# Nanobody design against a Parafrankia DUF4333 domain

An arginine projects from a helix in the middle of this binding site, with acidic residues on the same helical face and a strand running alongside. The target is a DUF4333 domain-containing protein from Parafrankia, possibly a single domain of it, and the binder is a nanobody.

Target sequence: MASVSACSGSVSIGGPDAVAEPELEQRVATALAEQMNQPVPNIDCPGNLAAEVDASIQCVLSVTGDTTRYPVDVRVTSVNGDDDVRFSAQVGTTPLPTDG

Starting nanobody: QVQLVESGGGLVQAGGSLRLSCAASGSIFSFSAMGWYRQAPGKQRELVAVIMRSGLTIYADSVEGRSTISSDNAKNTVYLQLSSLKPEDTAVYYCNADKILNPGPLEFRNYWGQGTQVTVSS

Backbone model:
Amino acid sequence: MASVSACSGSVSIGGPDAVAEPELEQRVATALAEQMNQPVPNIDCPGNLAAEVDASIQCVLSVTGDTTRYPVDVRVTSVNGDDDVRFSAQVGTTPLPTDG
Amino acid sequence: QVQLVESGGGLVQAGGSLRLSCAASGSIFSFSAMGWYRQAPGKQRELVAVIMRSGLTIYADSVEGRSTISSDNAKNTVYLQLSSLKPEDTAVYYCNADKILNPGPLEFRNYWGQGTQVTVSS
């Protein structure tokens, strides 16, 4: 809904209020690779993920050399201070459309 | 309660080497991945290296060829050997670990250390 209007834009990097996009991408990628016992996929997320329970973002999974892309729904499941943030990640079973 | 304890940071001359250690305490279970991120002043925190429980490793381009990540799984300890250090490697280095809590549907938790300062002097 409303975007941050720069009322208090002191948080610029994935500090305690958000997980930075590059860190989110890397953490989701390694967790999925370990879960599936597969090479680390490319994960592309559209932005940072707020460190708030139920905050969610849809990222895109791809593998180098393969044009198929899958959605990955990432959600914060709990937050206990800056040191304990938990995530769920669900790879969708229907590939995203490919552009021709 | 798992804590990540970094050691091995400090001041080093350009061209030198440093080995960082990160030991997990409170829990001796294997993590799905452990590794290192770093943040230089005014920059976004970036990956340095990750080692997965499977043994797979990932290195950032900026340290590839100058770094080695390794693990001692019995101690839940990860080491980062950096060599040919440059002033650009000056940063706070953070240990990071992910633990899978539920493999299906996937749920995982991340852990961060408090960071250790590495300063590379000219």
């Amino acid at each position: 809904m409303a975007s941050v209007s720069a009322c208090s834009g002191s948080v610029s990097i994935g500090g305690p209020d958000a997980v930075a996009e590059p860190e989110l991408e890397q953490r989701v990628a390694t967790a999925l690779a370990e879960q599936m016992n597969q090479p680390v996929p490319n994960i592309d997320c559209p932005g940072n993920l707020a460190a708030e329970v139920d905050a969610s973002i849809q990222c895109v999974l791809s593998v180098t050399g393969d044009t198929t892309r899958y959605p990955v729904d990432v959600r914060v499941t709990s937050v206990n201070g800056d040191d304990d943030v938990r995530f769920s990640a669900q790879v969708g079973t229907t590939p995203l459309p490919t552009d021709g | 309660q798992v804590q990540l304890v970094e050691s091995g940071g400090g001041l080093v001359q350009a061209g030198g080497s440093l080995r960082l250690s990160c030991a997990a305490s409170g829990s001796i279970f294997s993590f799905s991945a452990m590794g290192w991120y770093r943040q230089a002043p005014g920059k976004q925190r970036e990956l340095v290296a990750v080692i997965m429980r499977s043994g797979l490793t990932i290195y950032a381009d900026s340290v590839e060829g100058r770094s080695t990540i390794s693990s001692d799984n019995a101690k839940n300890t990860v080491y980062l050997q950096l060599s040919s250090l440059k002033p650009e490697d000056t940063a706070v280095y953070y240990c990071n670990a992910d633990k899978i809590l539920n493999p299906g549907p996937l749920e995982f938790r991340n852990y961060w250390g408090q960071g250790t300062q590495v300063t590379v002097s000219s």

All structures and outcomes here come from computation, not from experiment. Numbering is sequential along each chain and follows no antibody scheme. Mutations are always in the binder, and each variant is compared with the parent sequence, meaning the best design so far.

The arginine is target Arg27. In the starting model, the binder's CDR3 lies against its helix and pairs with the target strand from Val85 to Ala89. CDR1 and CDR2 reach target Thr30, Glu34 and Val40, while the framework meets target Glu23 and Gln26.

Variant 1. F108L/N110H changes two CDR3 residues. Phe108 packs against target Arg27, Val28, Ala31 and Phe87, and Asn110 hydrogen-bonds to target Arg27 and the Val85 backbone. With F108L/N110H, the binder is expected to bind far less tightly. No reliable complex emerges. Leucine may underfill the space between helix and strand, but histidine could also be responsible.

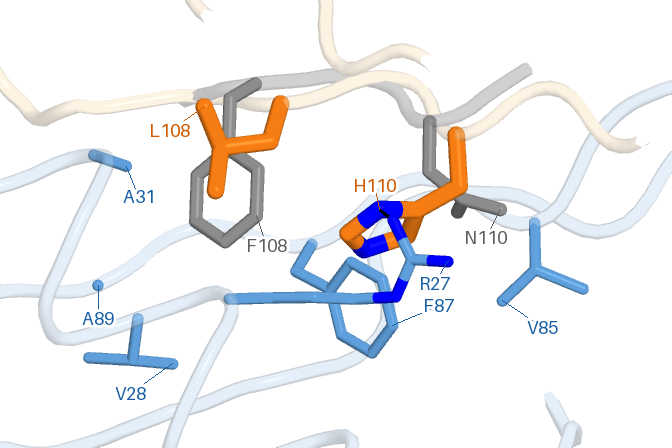
F108L/N110H near target Arg27, Val28, Val85 and Phe87, with old side chains in gray, new ones in orange and target residues in blue. Each close-up shows one of several predicted models, with close polar atoms joined by dashes; the text counts only contacts that most of the models share.

Variant 2. N110S alone shortens the CDR3 asparagine that bridges target Arg27 and Val85. N110S is predicted to strengthen binding and is carried forward. Serine keeps the hydrogen bond to Arg27 but gives up the backbone bond to Val85, while binder Arg109 gains one to the target Asp83 backbone. A smaller polar residue may let the loop settle differently, though the contacts do not clearly explain the gain.

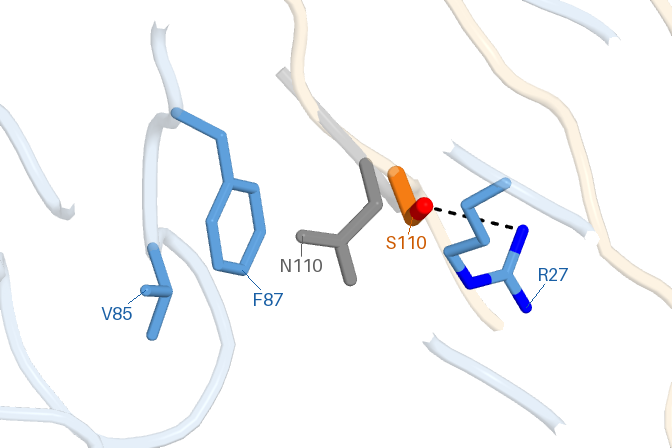
N110S beside target Arg27, Val85 and Phe87.

Variant 3. M52L/L106Y/R109Y alters CDR2 and CDR3. Met52 touches target Thr30, Leu106 nestles against target Ala31, Leu32 and Gln35, and Arg109 forms a salt bridge with target Asp84. Following these mutations, the target is predicted to be bound far worse than by the parent sequence. The model finds no dependable placement. Crowding at 106 and the lost charge at 109 are both plausible causes.

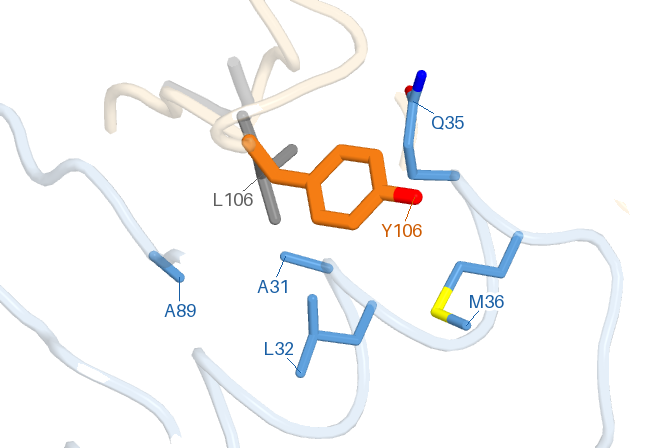
L106Y among target Ala31, Leu32, Gln35 and Ala89.

Variant 4. N96Y/P103E/S110Y falls within CDR3, where Asn96 and Ser110 hydrogen-bond to target Arg27 and the Pro103 backbone bonds to target Gln35. The call for this variant is that predicted binding is down. Tyr96 bonds to target Gln26 instead, Tyr110 rests against target Arg27 and Phe87, and Glu103 retains the backbone bond. The rings may be poor substitutes for two polar partners of the arginine.

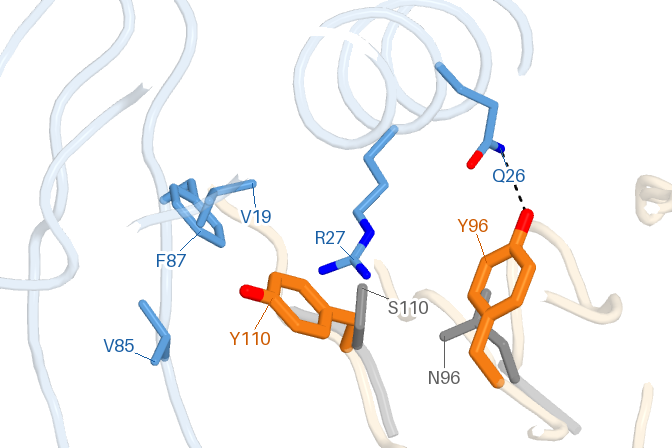
N96Y/S110Y around target Gln26, Arg27 and Phe87.

Variant 5. L56Y/G104R replaces CDR2 Leu56, which grazes target Val40, and CDR3 Gly104, which grazes target Gln35. Following L56Y/G104R, modelled binding is enhanced, and both mutations join the parent sequence. Tyr56 now packs against Val40, whereas Arg104 makes no lasting contact. A broader ring covering a hydrophobic loop residue is the likelier explanation, but neither mutation is tested alone.

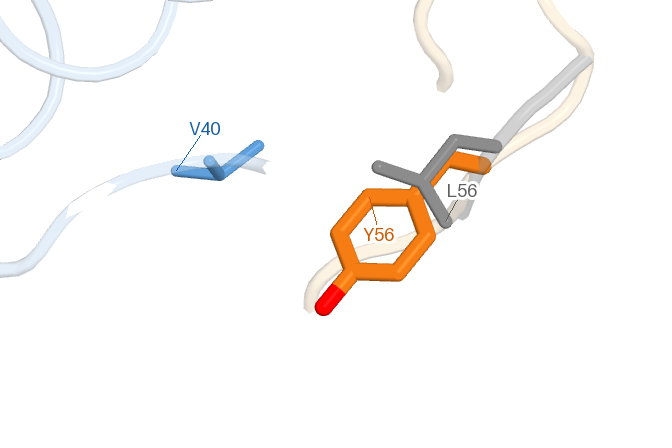
L56Y next to target Val40.

Variant 6. F108A removes the CDR3 ring that sits among target Arg27, Val28, Ala31 and Phe87. After F108A, the predicted affinity is much lower. Alanine still touches Phe87 and keeps the backbone hydrogen bond to it, but no longer reaches the helix. This single mutation suggests that strand pairing is not enough, and that the side chain must also fill the space beside it.

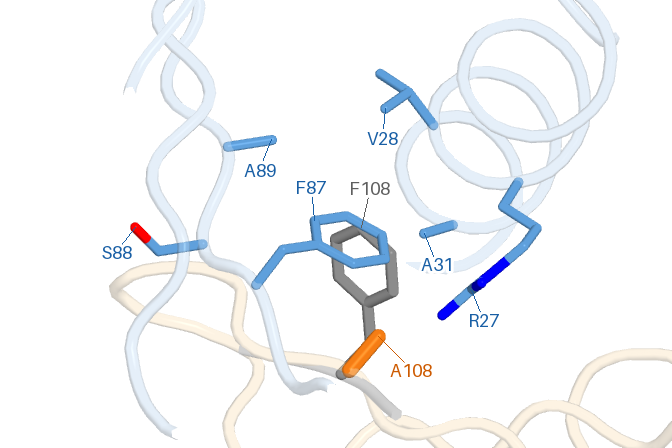
F108A with target Arg27, Val28, Ala31 and Phe87.

Variant 7. S32L/N96H/P103G changes CDR1 Ser32, which touches target Glu34, and two CDR3 residues: Asn96, now only brushing target Arg27, and Pro103, backbone-bonded to target Gln35. With these mutations, the binder is expected to bind less tightly. Leu32 adds contact with target Thr30 and Ala31, His96 meets Arg27, and Gly103 keeps the backbone bond. However, binder Phe108 stops packing against Arg27 and Ser110 loses its hydrogen bond to it, which may outweigh the additions.

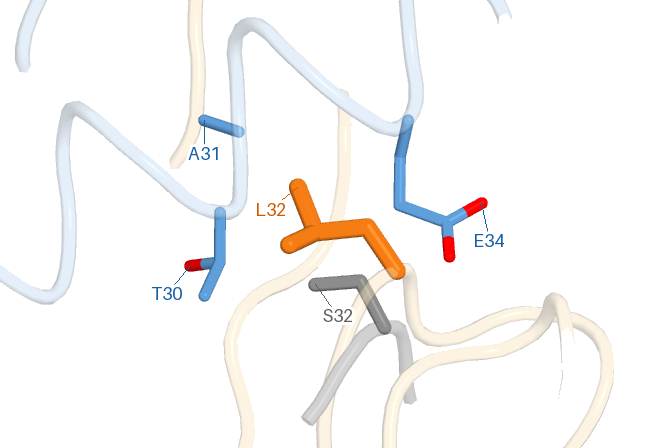
S32L facing target Thr30, Ala31 and Glu34.

Variant 8. S32I/L106Y enlarges CDR1 Ser32, beside target Glu34, and CDR3 Leu106, which packs against target Ala31, Leu32, Gln35 and Ala89. The pair is predicted to weaken binding greatly. Ile32 still touches Glu34. Tyr106 hydrogen-bonds to the helix backbone but loses packing with Leu32 and Ala89, and binder Ile100 and Pro103 lose their helix contacts. The ring probably fits the leucine's niche poorly, although isoleucine may contribute.

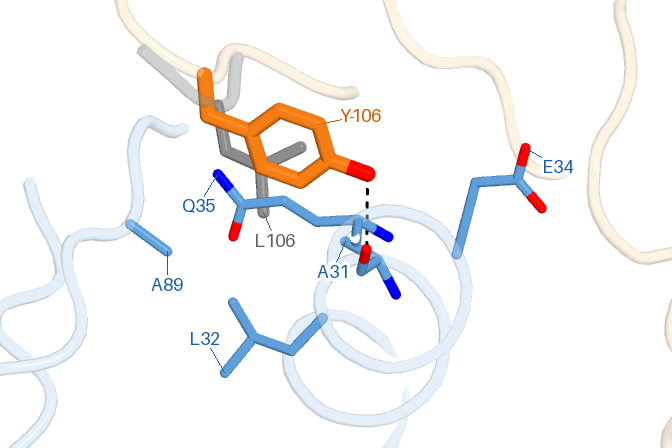
L106Y against target Ala31, Leu32, Gln35 and Ala89.

Variant 9. S32T/R104Q/R109W involves CDR1 Ser32 at target Glu34, the unengaged CDR3 Arg104, and CDR3 Arg109, which bonds to target Asp84 and the Asp83 backbone. Following these mutations, the target is expected to be bound far worse than by the parent sequence. Thr32 stays on Glu34, and Gln104 only skims target Gln35. Trp109 spreads over target Ser78, Asn80 and Asp84 through Arg86, but this wider contact apparently cannot replace a salt bridge on an acidic patch.

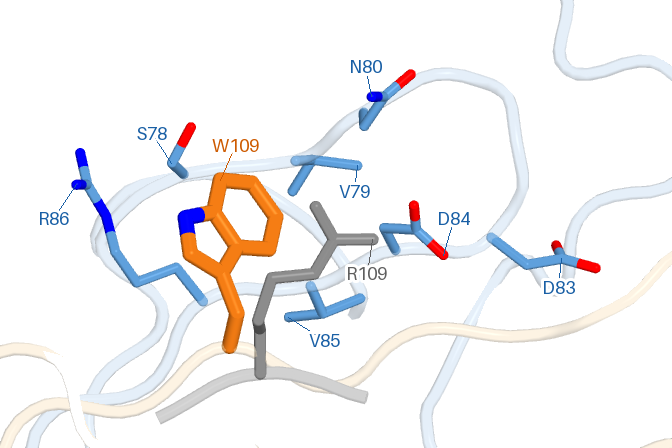
R109W near target Ser78, Asn80, Asp83, Asp84 and Arg86.

Variant 10. L106V/F108Y/S110A modifies the two CDR3 residues packed between the target's helix and strand, plus the serine bonded to target Arg27. The call here is that computed binding is sharply down. Val106 no longer reaches target Ala31 or Leu32, Tyr108 loses target Val28, and Ala110 cannot make the side-chain hydrogen bond. The backbone bonds at 106 and 108 survive, pointing to side-chain fit without singling out one mutation.

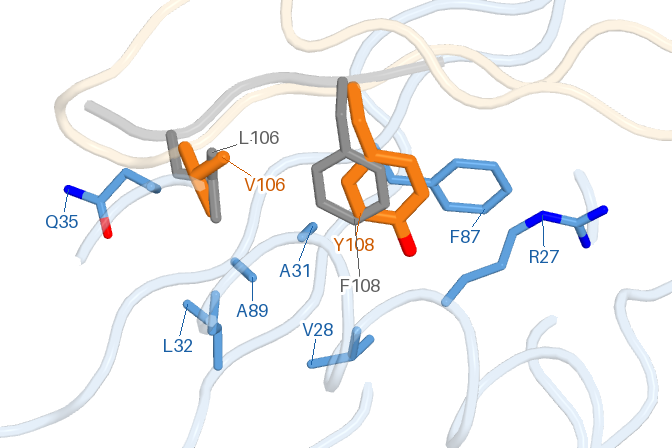
L106V/F108Y with target Val28, Ala31, Leu32, Phe87 and Ala89.

Variant 11. S32K/Y56N/F108T touches every CDR: Ser32 lies against target Glu34, Tyr56 against target Val40, and Phe108 between helix and strand. Following these mutations, predicted binding is greatly reduced. No trustworthy complex results. Given variant 6, losing the phenylalanine could be enough to account for this, whatever the other mutations do.

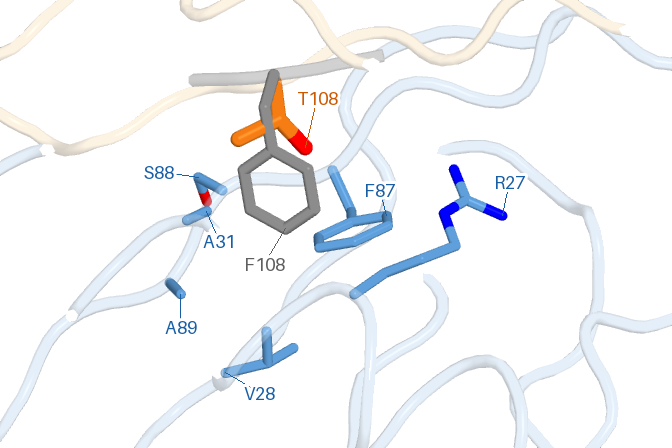
F108T near target Arg27, Val28, Ala31 and Phe87.

Variant 12. L106V/E107G shrinks adjacent CDR3 residues. Leu106 packs against target Ala31, Leu32, Gln35 and Ala89, and Glu107 hydrogen-bonds to target Thr77. After L106V/E107G, the expected affinity is much lower. The binder's position becomes uncertain, so new contacts cannot be read. Valine has less reach than leucine, and glycine may loosen a segment that pairs with the target strand.

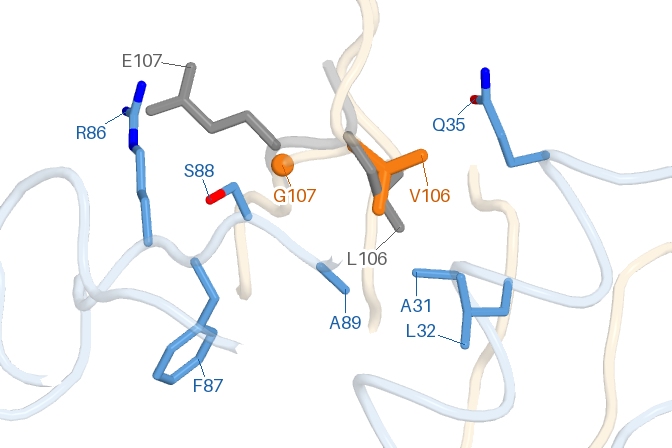
L106V/E107G by target Ala31, Leu32, Gln35, Arg86 and Ala89.

Variant 13. L101K/F108I/R109L replaces three CDR3 residues: Leu101 against target Arg86, Phe108 between helix and strand, and Arg109 paired with target Asp84. With these mutations, the binder is expected to bind far less tightly. Lys101 makes no persistent contact, Ile108 misses target Arg27 and Val28, and Leu109 touches only Arg86. Both packing and charge pairing suffer, so the cost may be shared.

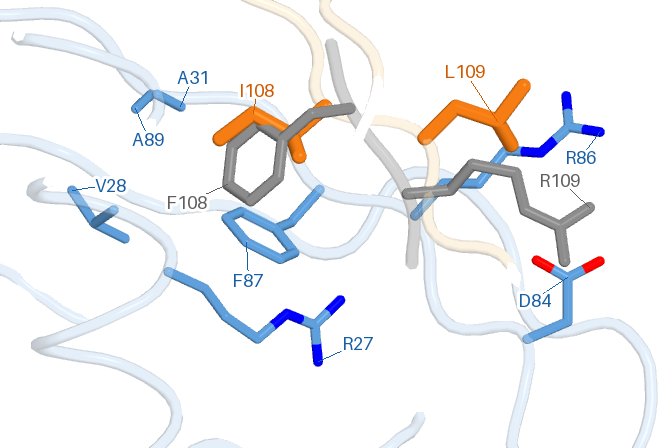
F108I/R109L with target Arg27, Val28, Asp84, Arg86 and Phe87.

Variant 14. L101R swaps the CDR3 leucine that rests on target Arg86. L101R is predicted to weaken binding substantially. The packing disappears, and the new positive charge lies close to that of Arg86. Leucine can cover an arginine's hydrocarbon stem without repulsion, which would also explain why lysine fails to hold this contact in variant 13.

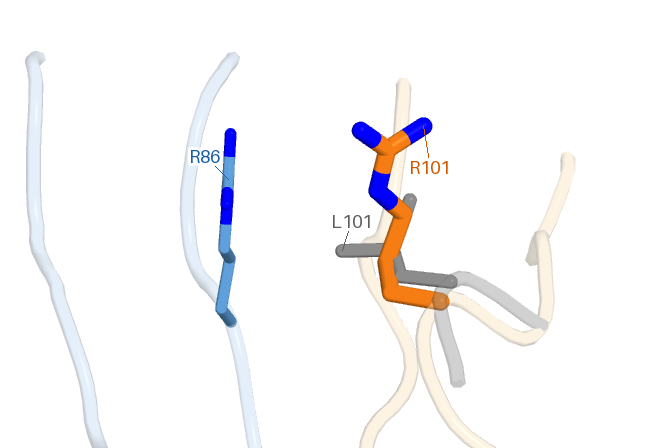
L101R beside target Arg86.

Variant 15. D98S/E107D changes two CDR3 acids. Asp98 forms a salt bridge with target Arg27, and Glu107 hydrogen-bonds to target Thr77. Following D98S/E107D, the target is predicted to be bound much worse than by the parent sequence. Ser98 has no stable partner, while Asp107 trades Thr77 for a salt bridge with target Arg86. That new pair seemingly does not make up for the lost interactions.

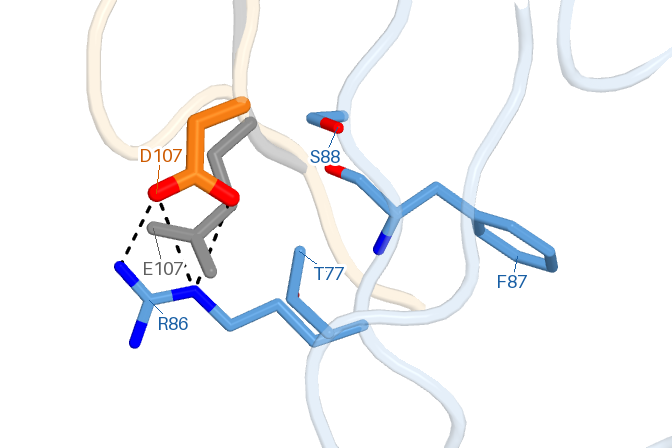
E107D near target Thr77 and Arg86.

Variant 16. I100H/R109W puts aromatic rings in place of CDR3 Ile100, which packs against target Glu34, and Arg109, the partner of target Asp84. The call for I100H/R109W is that predicted binding is far down. The model cannot place the binder with confidence. Sharing R109W with variant 9 casts suspicion on the lost salt bridge, but histidine is not cleared.

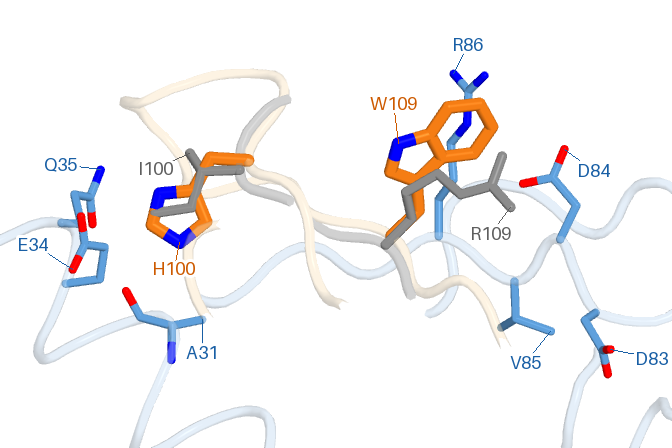
I100H/R109W with target Glu34, Asp83, Asp84 and Arg86.

Variant 17. D98V alone replaces the CDR3 aspartate paired with target Arg27. Following D98V, computed binding is strongly reduced. Valine only brushes Arg27 and target Thr30, so it removes the salt bridge and offers little packing in return. Together with variant 15, this suggests that the position needs a negative charge.

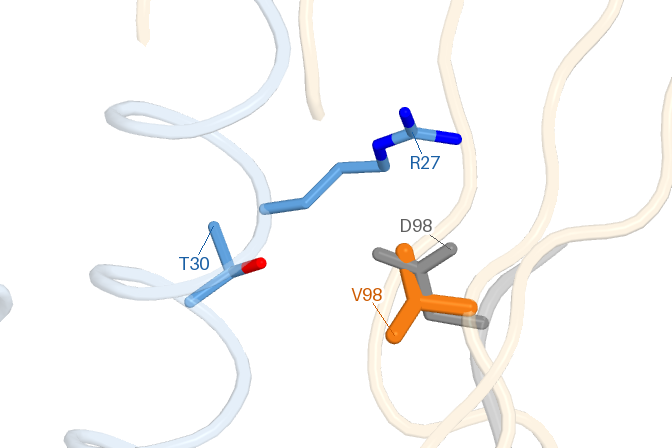
D98V facing target Arg27 and Thr30.

Variant 18. R53K/N96D/D98E changes CDR2 Arg53, salt-bridged to target Glu34, and CDR3 Asn96 and Asp98, which respectively graze and pair with target Arg27. After these mutations, the predicted affinity is higher, and all three are kept. Lys53 preserves the Glu34 bridge, and Asp96 takes over the one to Arg27. The longer Glu98 packs along target Arg27, Thr30 and Ala31, hydrogen-bonding to Thr30 and the Ala31 backbone, while framework Arg45 loses its bridge to target Glu23. The two acids probably divide the work of charge pairing and gripping the helix, though no mutation is isolated.

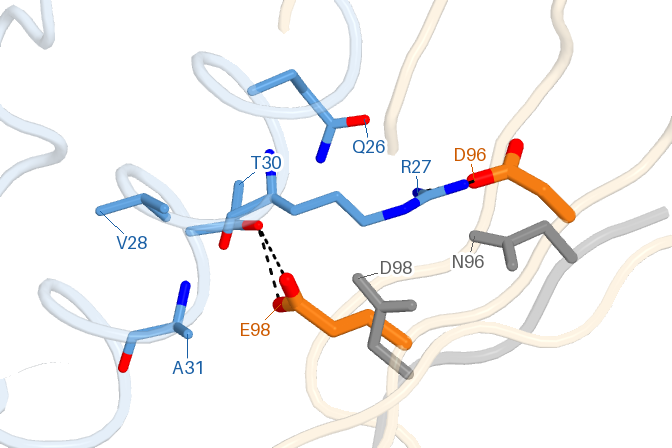
N96D/D98E around target Arg27, Thr30 and Ala31.

Variant 18 is the best design overall. It carries R53K/L56Y/N96D/D98E/G104R/N110S, has a confidently modelled interface, and is predicted to bind far better than the starting nanobody.

Final sequence: QVQLVESGGGLVQAGGSLRLSCAASGSIFSFSAMGWYRQAPGKQRELVAVIMKSGYTIYADSVEGRSTISSDNAKNTVYLQLSSLKPEDTAVYYCDAEKILNPRPLEFRSYWGQGTQVTVSS

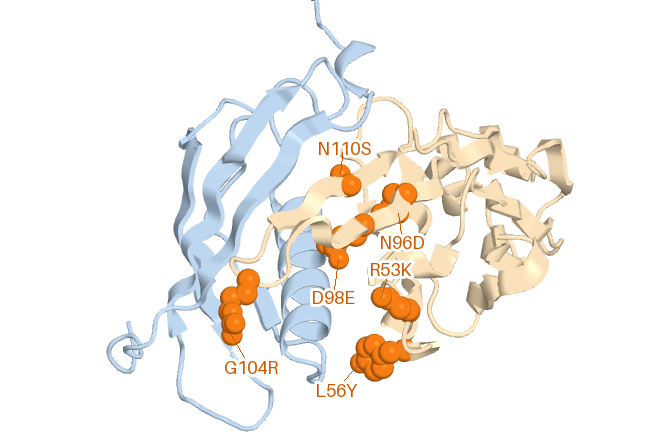
The final complex, with the target in pale blue, the binder in pale orange and side chains that differ from the start as orange spheres.

For this target, the predictions favor a CDR3 that pairs its backbone with target Phe87 and Ala89 and fills the space between strand and helix, using phenylalanine at binder position 108 and leucine at 106. Every variant that replaces either fares far worse, although only F108A is tested alone.

They also favor an acidic partner for target Arg27, best supplied here by Asp96 alongside Glu98, with a small serine at 110. Binder position 101 suits a hydrophobic residue against target Arg86. Positive charges at 109 and 53, facing target Asp84 and Glu34, and a tyrosine at 56 over target Val40 are supported less directly, through combined mutations.

The changes to avoid are a positive charge at 101, a neutral residue at 98 that leaves Arg27 without its acid, and a smaller side chain at 108. Added bulk also deserves caution, since several variants gain contacts yet are predicted to bind worse.